The starting design was a 123-residue nanobody set against the photolyase/cryptochrome alpha/beta domain of mouse Cryptochrome-2. All structures and binding effects described here were computed, and none was measured.

Target sequence: ASSVHWFRKGLRLHDNPALLAAVRGARCVRCVYILDPWFAASSSVGINRWRFLLQSLEDLDTSLRKLNSRLFVVRGQPADVFPRLFKEWGVTRLTFEYDSEPFGKERDAAIMKMAKEAGVEVVTENSHTL

Starting nanobody: EVQLVESGGGLVQPGGSLRLSCAASGFTISDYYYIGWVRRAPGKGEELVAYIYPGGGSTWYADSVKGRFTISADISKNTAYLQMNSLRVEDTAVYYCARDAITITYGPGPDYWGQGTLVTVSS

The two are predicted to dock like this:
Amino acid sequence: ASSVHWFRKGLRLHDNPALLAAVRGARCVRCVYILDPWFAASSSVGINRWRFLLQSLEDLDTSLRKLNSRLFVVRGQPADVFPRLFKEWGVTRLTFEYDSEPFGKERDAAIMKMAKEAGVEVVTENSHTL
Amino acid sequence: EVQLVESGGGLVQPGGSLRLSCAASGFTISDYYYIGWVRRAPGKGEELVAYIYPGGGSTWYADSVKGRFTISADISKNTAYLQMNSLRVEDTAVYYCARDAITITYGPGPDYWGQGTLVTVSS
């Protein structure tokens, strides 16, 4: 299986059941974080919040590299990004932590439908870690 | 080699319409790029107005322009358009076209910008 784990809020390796589901029985696991287009150009995003996010992504990437993996940071809307990744990486499984917020639910539902239409198994897990 | 050339700006009365064009060269707009419009009003910062993924068809609009502006692309002409209807005085700004790659990157936004076209909405 070619797995993709989609990081959103839980940017860590420990206590991450969805990440464990990505690894289970997989020959290849790729970890991705999707960065919105023009994120830094938006007046609603402060420079300090941007720097904190970048540092967090670098820390996560460093941790993944210690495990002979890496973090792929991909710019775009999830609905524009995932079709490309599914095709280019031959993805068979997509995992992510469940998001209970209304906007997250709508986004995730659209991605789950898209994945199923592409023959990609979707596995979501709840997490206690915040 | 990559260029974006805006046109279609001008003076228009409130309630009027304008169509801006962004002619691209040096790349194919249907590849993995967003093409977007950013405006800067006098004395104000930049505002992202709208963008389109011509290869996949997705669009996005700022709340301030939803229902009034429509972004589109003509792949055969390698050109993106911003149709601006029901224009208001607060839409007065220089409008810039820009390209933002859908790519594996940490980079902070668009890599190429046009020169801008002035839109003035005034009685």
């Amino acid at each position: 299986a070619s797995s993709v784990h989609w990081f959103r809020k839980g940017l860590r390796l420990h206590d991450n059941p969805a990440l464990l589901a990505a690894v289970r029985g997989a020959r290849c696991v790729r970890c991705v974080y999707i960065l919105d287009p023009w994120f830094a150009a938006s007046s609603s995003v402060g420079i300090n919040r941007w720097r904190f996010l970048l540092q967090s992504l670098e820390d996560l990437d460093t941790s993944l590299r210690k495990l002979n993996s890496r973090l792929f940071v991909v710019r775009g809307q999830p609905a524009d990004v995932f079709p490309r990744l599914f095709k280019e990486w031959g993805v068979t499984r997509l995992t992510f932590e469940y998001d209970s917020e209304p906007f997250g639910k709508e986004r995730d539902a659209a991605i789950m439908k898209m994945a199923k239409e592409a023959g990609v198994e979707v596995v979501t897990e709840n997490s206690h870690t915040l | 080699e990559v260029q974006l050339v805006e046109s279609g700006g001008g003076l228009v009365q409130p309630g009027g319409s304008l169509r801006l064009s962004c002619a691209a060269s040096g790349f194919t707009i249907s590849d993995y790029y967003y093409i977007g419009w950013v405006r800067r009003a006098p004395g104000k910062g930049e505002e992202l107005v709208a963008y389109i993924y011509p290869g996949g068809g997705s669009t996005w609009y700022a709340d301030s322009v939803k229902g009034r502006f429509t972004i589109s692309a003509d792949i055969s002409k390698n050109t993106a358009y911003l149709q601006m209807n029901s224009l208001r005085v607060e839409d007065t700004a220089v409008y810039y076209c820009a390209r933002d790659a859908i790519t594996i990157t940490y980079g902070p936004g668009p890599d190429y910008w046009g020169q801008g076209t002035l839109v003035t909405v005034s009685s």

Residues are numbered sequentially along each chain, not by an antibody scheme. The binder's CDR3 ran alongside a target strand, pairing backbones with V73 and R75. Binder residues Y34, L48, Y51, A98, D100 and P110 surrounded W38 in a target loop, while CDR1 and CDR2 reached the target's Q77 and its helical residues D80 and R84.

## Candidate 1: position 101

Substituting A to D at position 101, in CDR3, was predicted to diminish binding greatly. The alanine had only grazed the target's R75. Although an acid near an arginine might seem attractive, the candidate had no reliable pose, so its contacts could not explain the loss.

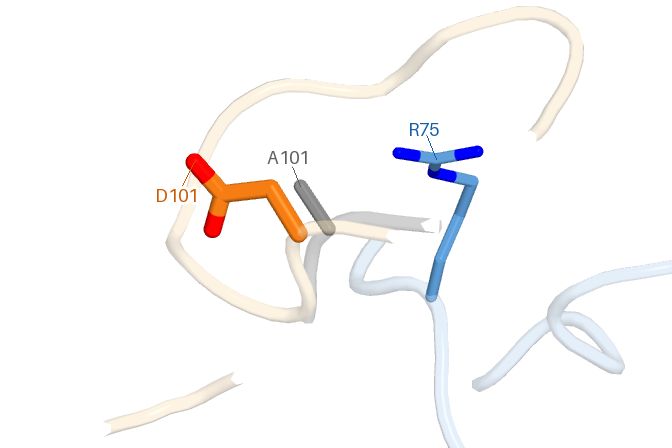
A to D at position 101 near target R75, with the old side chain gray, the new one orange and the target blue. Here and below, any dashes link polar atoms that lie close in one sampled model; only those that persist from model to model count as bonds in the text.

## Candidate 2: positions 34 and 98

Y to I at position 34 in CDR1, with A to I at position 98 in CDR3, was strongly disfavored by the calculation. Both original residues had touched target W38, and the tyrosine had also hydrogen-bonded to target D80 and the Q77 backbone. An isoleucine side chain cannot make those bonds, a plausible cost, but the new pose was uncertain and neither substitution was tried alone.

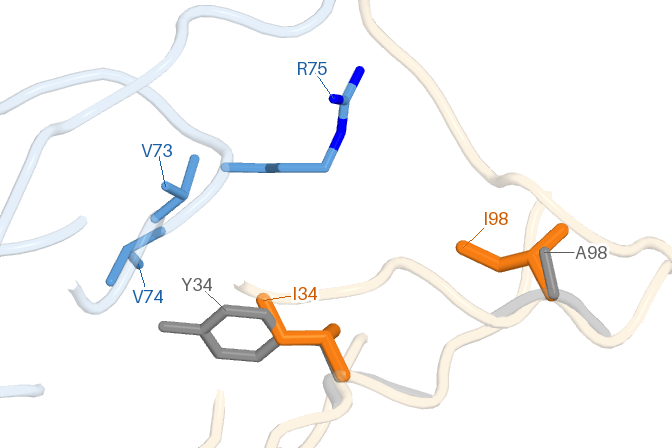
Y to I at position 34 and A to I at position 98, with the old binder laid onto the new pose beside target V73, V74 and R75.

## Candidate 3: positions 98 and 110

Combining A to W at position 98 with P to F at position 110 gave a predicted loss. These compact CDR3 residues had rested against target W38. Aromatic replacements may have crowded it, though no dependable pose emerged to show this.

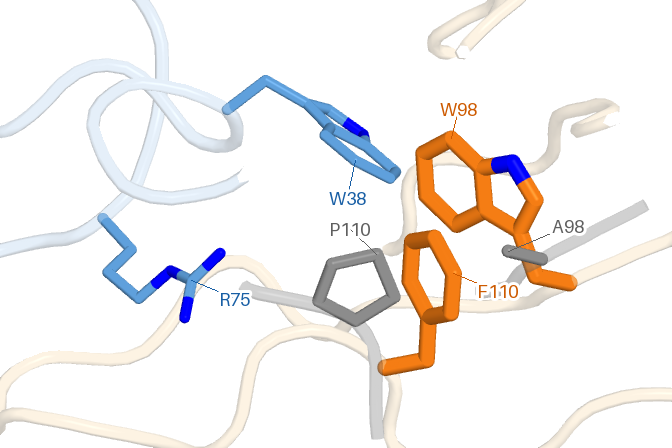
A to W at position 98 and P to F at position 110, with target W38 and R75.

## Candidate 4: positions 106 and 107

In CDR3, Y to V at position 106 and G to E at position 107 were predicted to be tolerated, without a gain. Valine kept the contact with target V73, and glutamate kept the backbone hydrogen bond to target R75, which needs no particular side chain. Binder Y51, D100 and P110 lost their packing against target W38. The starting design remained the running best.

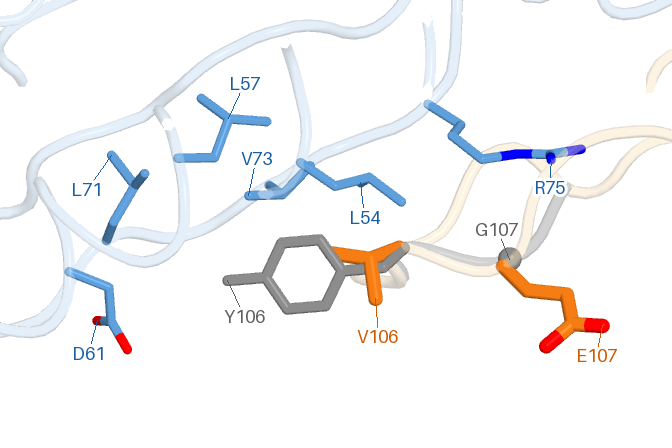
Y to V at position 106 and G to E at position 107, with target residues including V73 and R75.

## Candidate 5: positions 58 and 102

S to T at position 58 in CDR2, with I to L at position 102 in CDR3, was predicted to boost binding. Threonine preserved the hydrogen bond to target D80 and added contact with Q77. Leucine retained the backbone bond to target R84 and newly nestled against D80 and V81, although binder I104 left target F72.

Both substitutions added packing while preserving polar bonds, so either could have helped. This candidate became the running best.

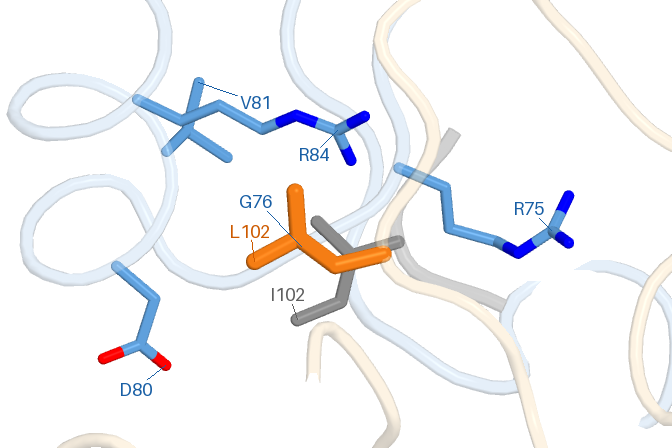
I to L at position 102, with target D80, V81 and R84.

## Candidate 6: positions 107 and 108

With G to L at position 107 and P to G at position 108, the nanobody was predicted to bind worse. Leucine reached target L35 and V73, and the backbone bond to R75 passed from binder position 107 to 108. However, binder Y106 lost those same hydrophobic partners, and binder Y34 lost target W38. CDR3 seemed to have traded contacts at a net cost.

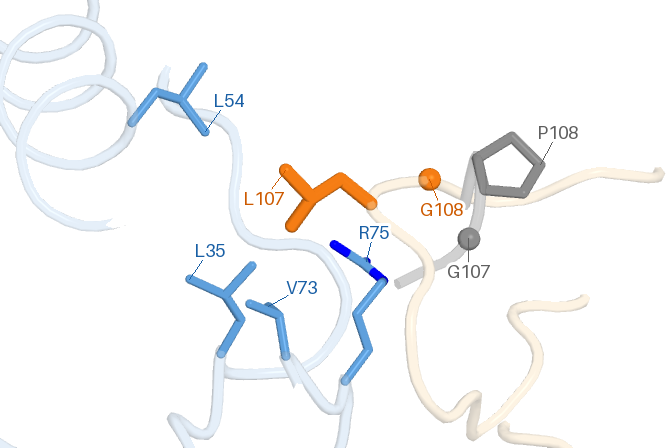
G to L at position 107 and P to G at position 108, with target L35, L54, V73 and R75.

## Candidate 7: positions 102 and 109

L to R at position 102 and G to E at position 109 brought a large predicted loss. The leucine had lain against target D80 and V81, whereas the glycine had scarcely met R75. Long charged side chains may have been hard to accommodate in this part of CDR3, but the pose was too uncertain to tell.

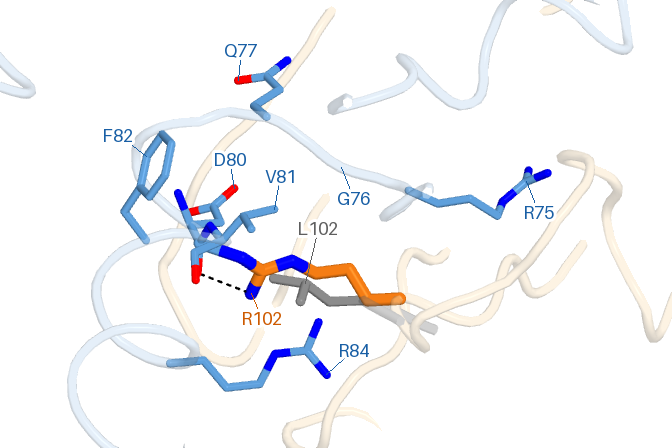
L to R at position 102, with target residues including D80, V81 and R84.

## Candidate 8: positions 109 and 110

G to I at position 109 and P to V at position 110, late in CDR3, were predicted to be damaging. Isoleucine gained contact with target W38, A40, A41 and R75, and valine still touched W38. Elsewhere, alongside other gains, binder Y34 lost target W38 and binder Y106 lost target L35. The contacts gave no clear explanation; glycine and proline may have supported the loop's shape.

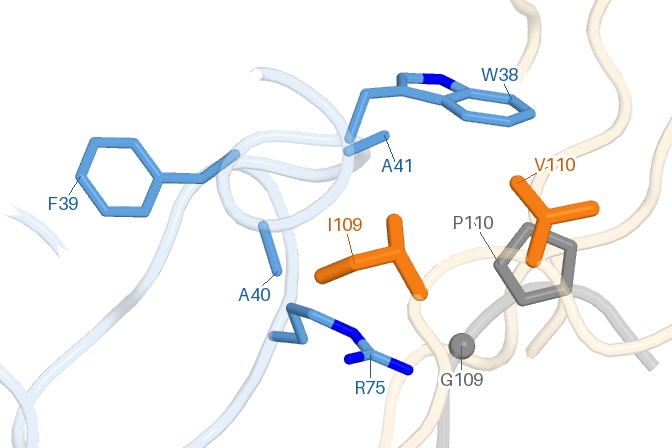
G to I at position 109 and P to V at position 110, with target W38, A40, A41 and R75.

## Candidate 9: positions 102 and 107

L to I at position 102, paired with G to L at position 107, left predicted binding about the same. Both CDR3 positions kept their backbone bonds, to target R84 and R75 respectively. Isoleucine gave up the packing against target D80 and V81, while binder V38 and A98 met target W38, perhaps compensating. Candidate 5 stayed the running best.

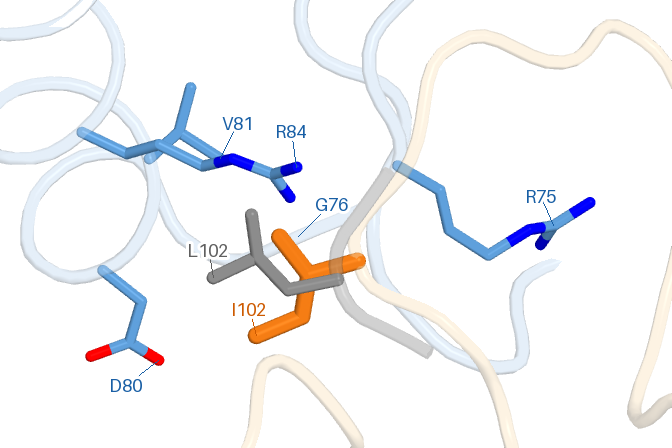
L to I at position 102, with target D80, V81 and R84.

## Candidate 10: position 32

Y to D at position 32, in CDR1, was predicted to be severely damaging. The tyrosine had leaned against target R84, and the new complex could not be placed reliably. The arginine's neighborhood probably suited a broad aromatic ring better than a short acid, despite the complementary charge.

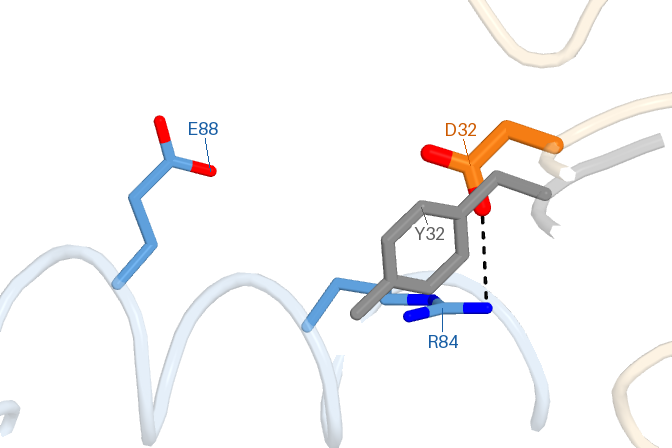
Y to D at position 32, with target R84 and E88.

## Candidate 11: position 105

T to I at position 105, in CDR3, was disfavored by the calculation. Both residues merely brushed target V73, so the added hydrophobic surface found little to cover. Binder Y34 and D100 lost contact with target W38, including the hydrogen bond from D100, suggesting a cost transmitted through the loop.

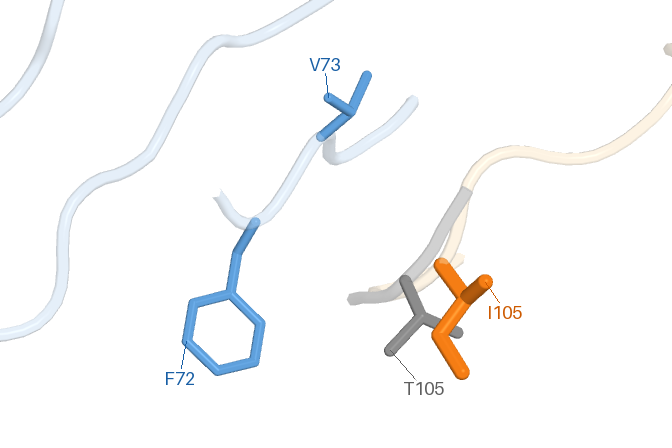
T to I at position 105, with target F72 and V73.

## Candidate 12: positions 105 and 108

T to D at position 105 and P to G at position 108 produced a predicted gain. Aspartate still only skimmed target V73, and glycine lost proline's faint contact with R75. The additions lay elsewhere: binder V38 and A98 met target W38, and binder I104 reached target W89. CDR3 may have settled differently with these substitutions, and both were carried into the new running best.

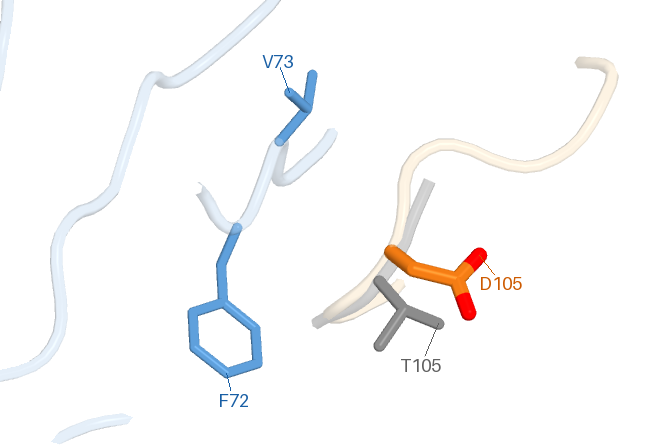
T to D at position 105, with target F72 and V73.

## Candidate 13: positions 102 and 103

L to F at position 102 and T to S at position 103 were predicted to diminish binding. Phenylalanine touched target D80 but lost V81 and the backbone bond to R84. Serine kept its backbone pairing with target R75 and added packing there. Binder I104 shifted from target R84 and W89 toward F72 and V73, so CDR3 appeared to gain on the strand at the expense of the helix.

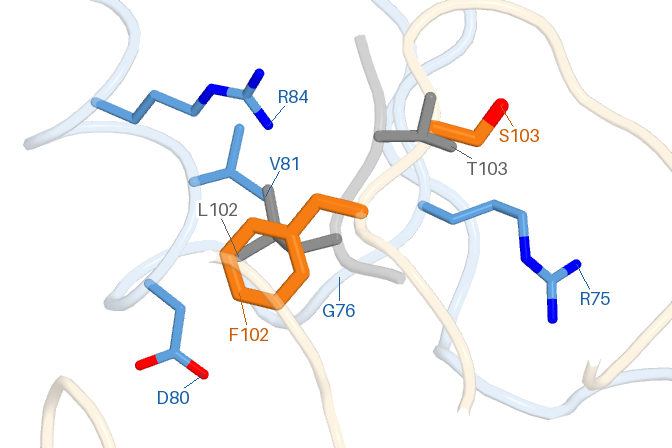
L to F at position 102 and T to S at position 103, with target R75, D80, V81 and R84.

## Candidate 14: positions 103 and 104

With T to Q at position 103 and I to V at position 104, the candidate was predicted to bind far worse. In the running best, the threonine paired with the backbone of target R75, and the isoleucine lay against target R84, L85 and W89. Losing a strand-favoring residue or shortening a hydrophobic one could have loosened CDR3, but there was no trustworthy pose to check.

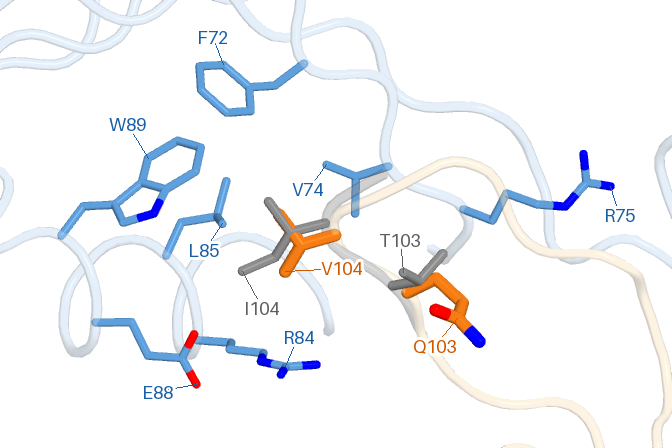
T to Q at position 103 and I to V at position 104, with target residues including R75, R84, L85 and W89.

## Candidate 15: position 107

G to L at position 107, this time alone, was predicted to be advantageous and gave the new running best. Where glycine had hardly reached target R75, leucine covered the hydrophobic V73. Binder D105 gained backbone pairing with that valine, while binder Y106 eased away from target R75.

This design differed from the disfavored candidate 6 only in having aspartate rather than threonine at position 105. The leucine's benefit therefore seemed to depend on its neighbors in CDR3.

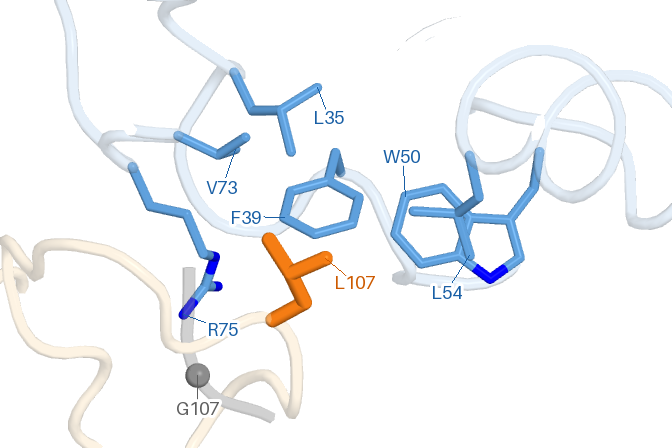
G to L at position 107, with target residues including L35, V73 and R75.

## Candidate 16: position 106

Y to Q at position 106 was predicted to be neutral and was not kept. The tyrosine now had only marginal contact with target R75, and glutamine did little more at V73 and R75. Added contacts elsewhere, with target W38 and S42, brought no clear benefit. This CDR3 side chain appeared to contribute little.

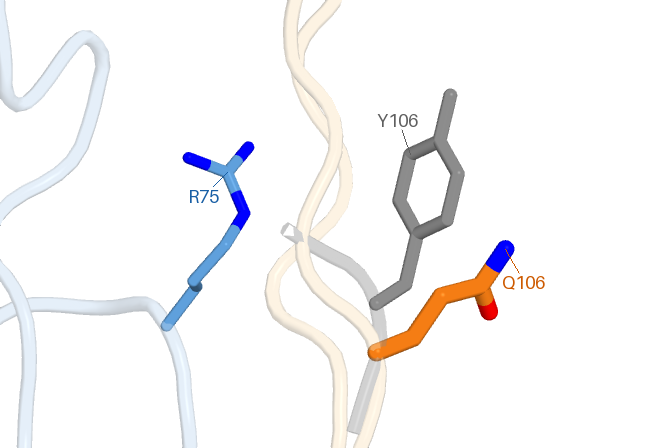
Y to Q at position 106, with target R75.

## The final design and what the predictions favored

Candidate 15 was the best overall and was predicted to bind far better than the starting design, with moderate confidence in its modelled interface.

Final nanobody: EVQLVESGGGLVQPGGSLRLSCAASGFTISDYYYIGWVRRAPGKGEELVAYIYPGGGTTWYADSVKGRFTISADISKNTAYLQMNSLRVEDTAVYYCARDALTIDYLGGPDYWGQGTLVTVSS

It carried S to T at position 58, I to L at position 102, T to D at position 105, G to L at position 107 and P to G at position 108. In its model, binder D105 also formed a salt bridge with target R70, a possible reason why an acid suited that position.

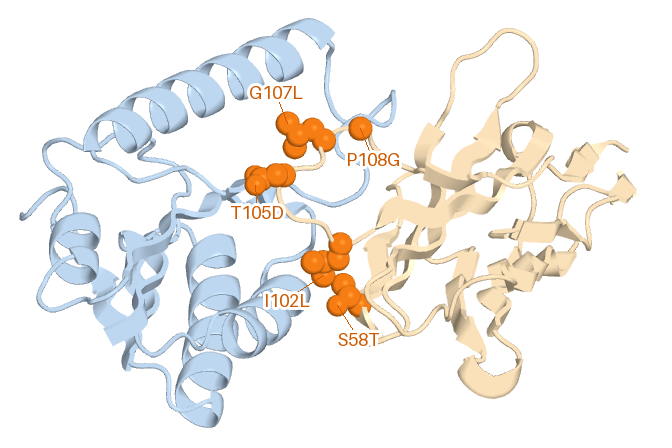
The whole final complex, with the target pale blue, the binder pale orange and the side chains that differ from the start as orange spheres.

The predictions favored a binder that enclosed target W38 with V38, L48, Y51, a small A98 and P110, while its acidic D100 bridged to target R75. Around target Q77, D80 and R84, the favored design kept aromatic Y32, Y34 and Y53 and a hydroxyl at position 58. In CDR3, it combined backbone pairing from T103 and an acidic D105 with aliphatic side chains at 102, 104 and 107 and glycine at 108. Position 106 was permissive.

The calculation argued against aspartate at binder positions 32 and 101 and isoleucine at 105. Less certainly, because the substitutions came in pairs, it also argued against bulk at 98, arginine or phenylalanine at 102, and replacing Y34, T103, I104, G109 or P110.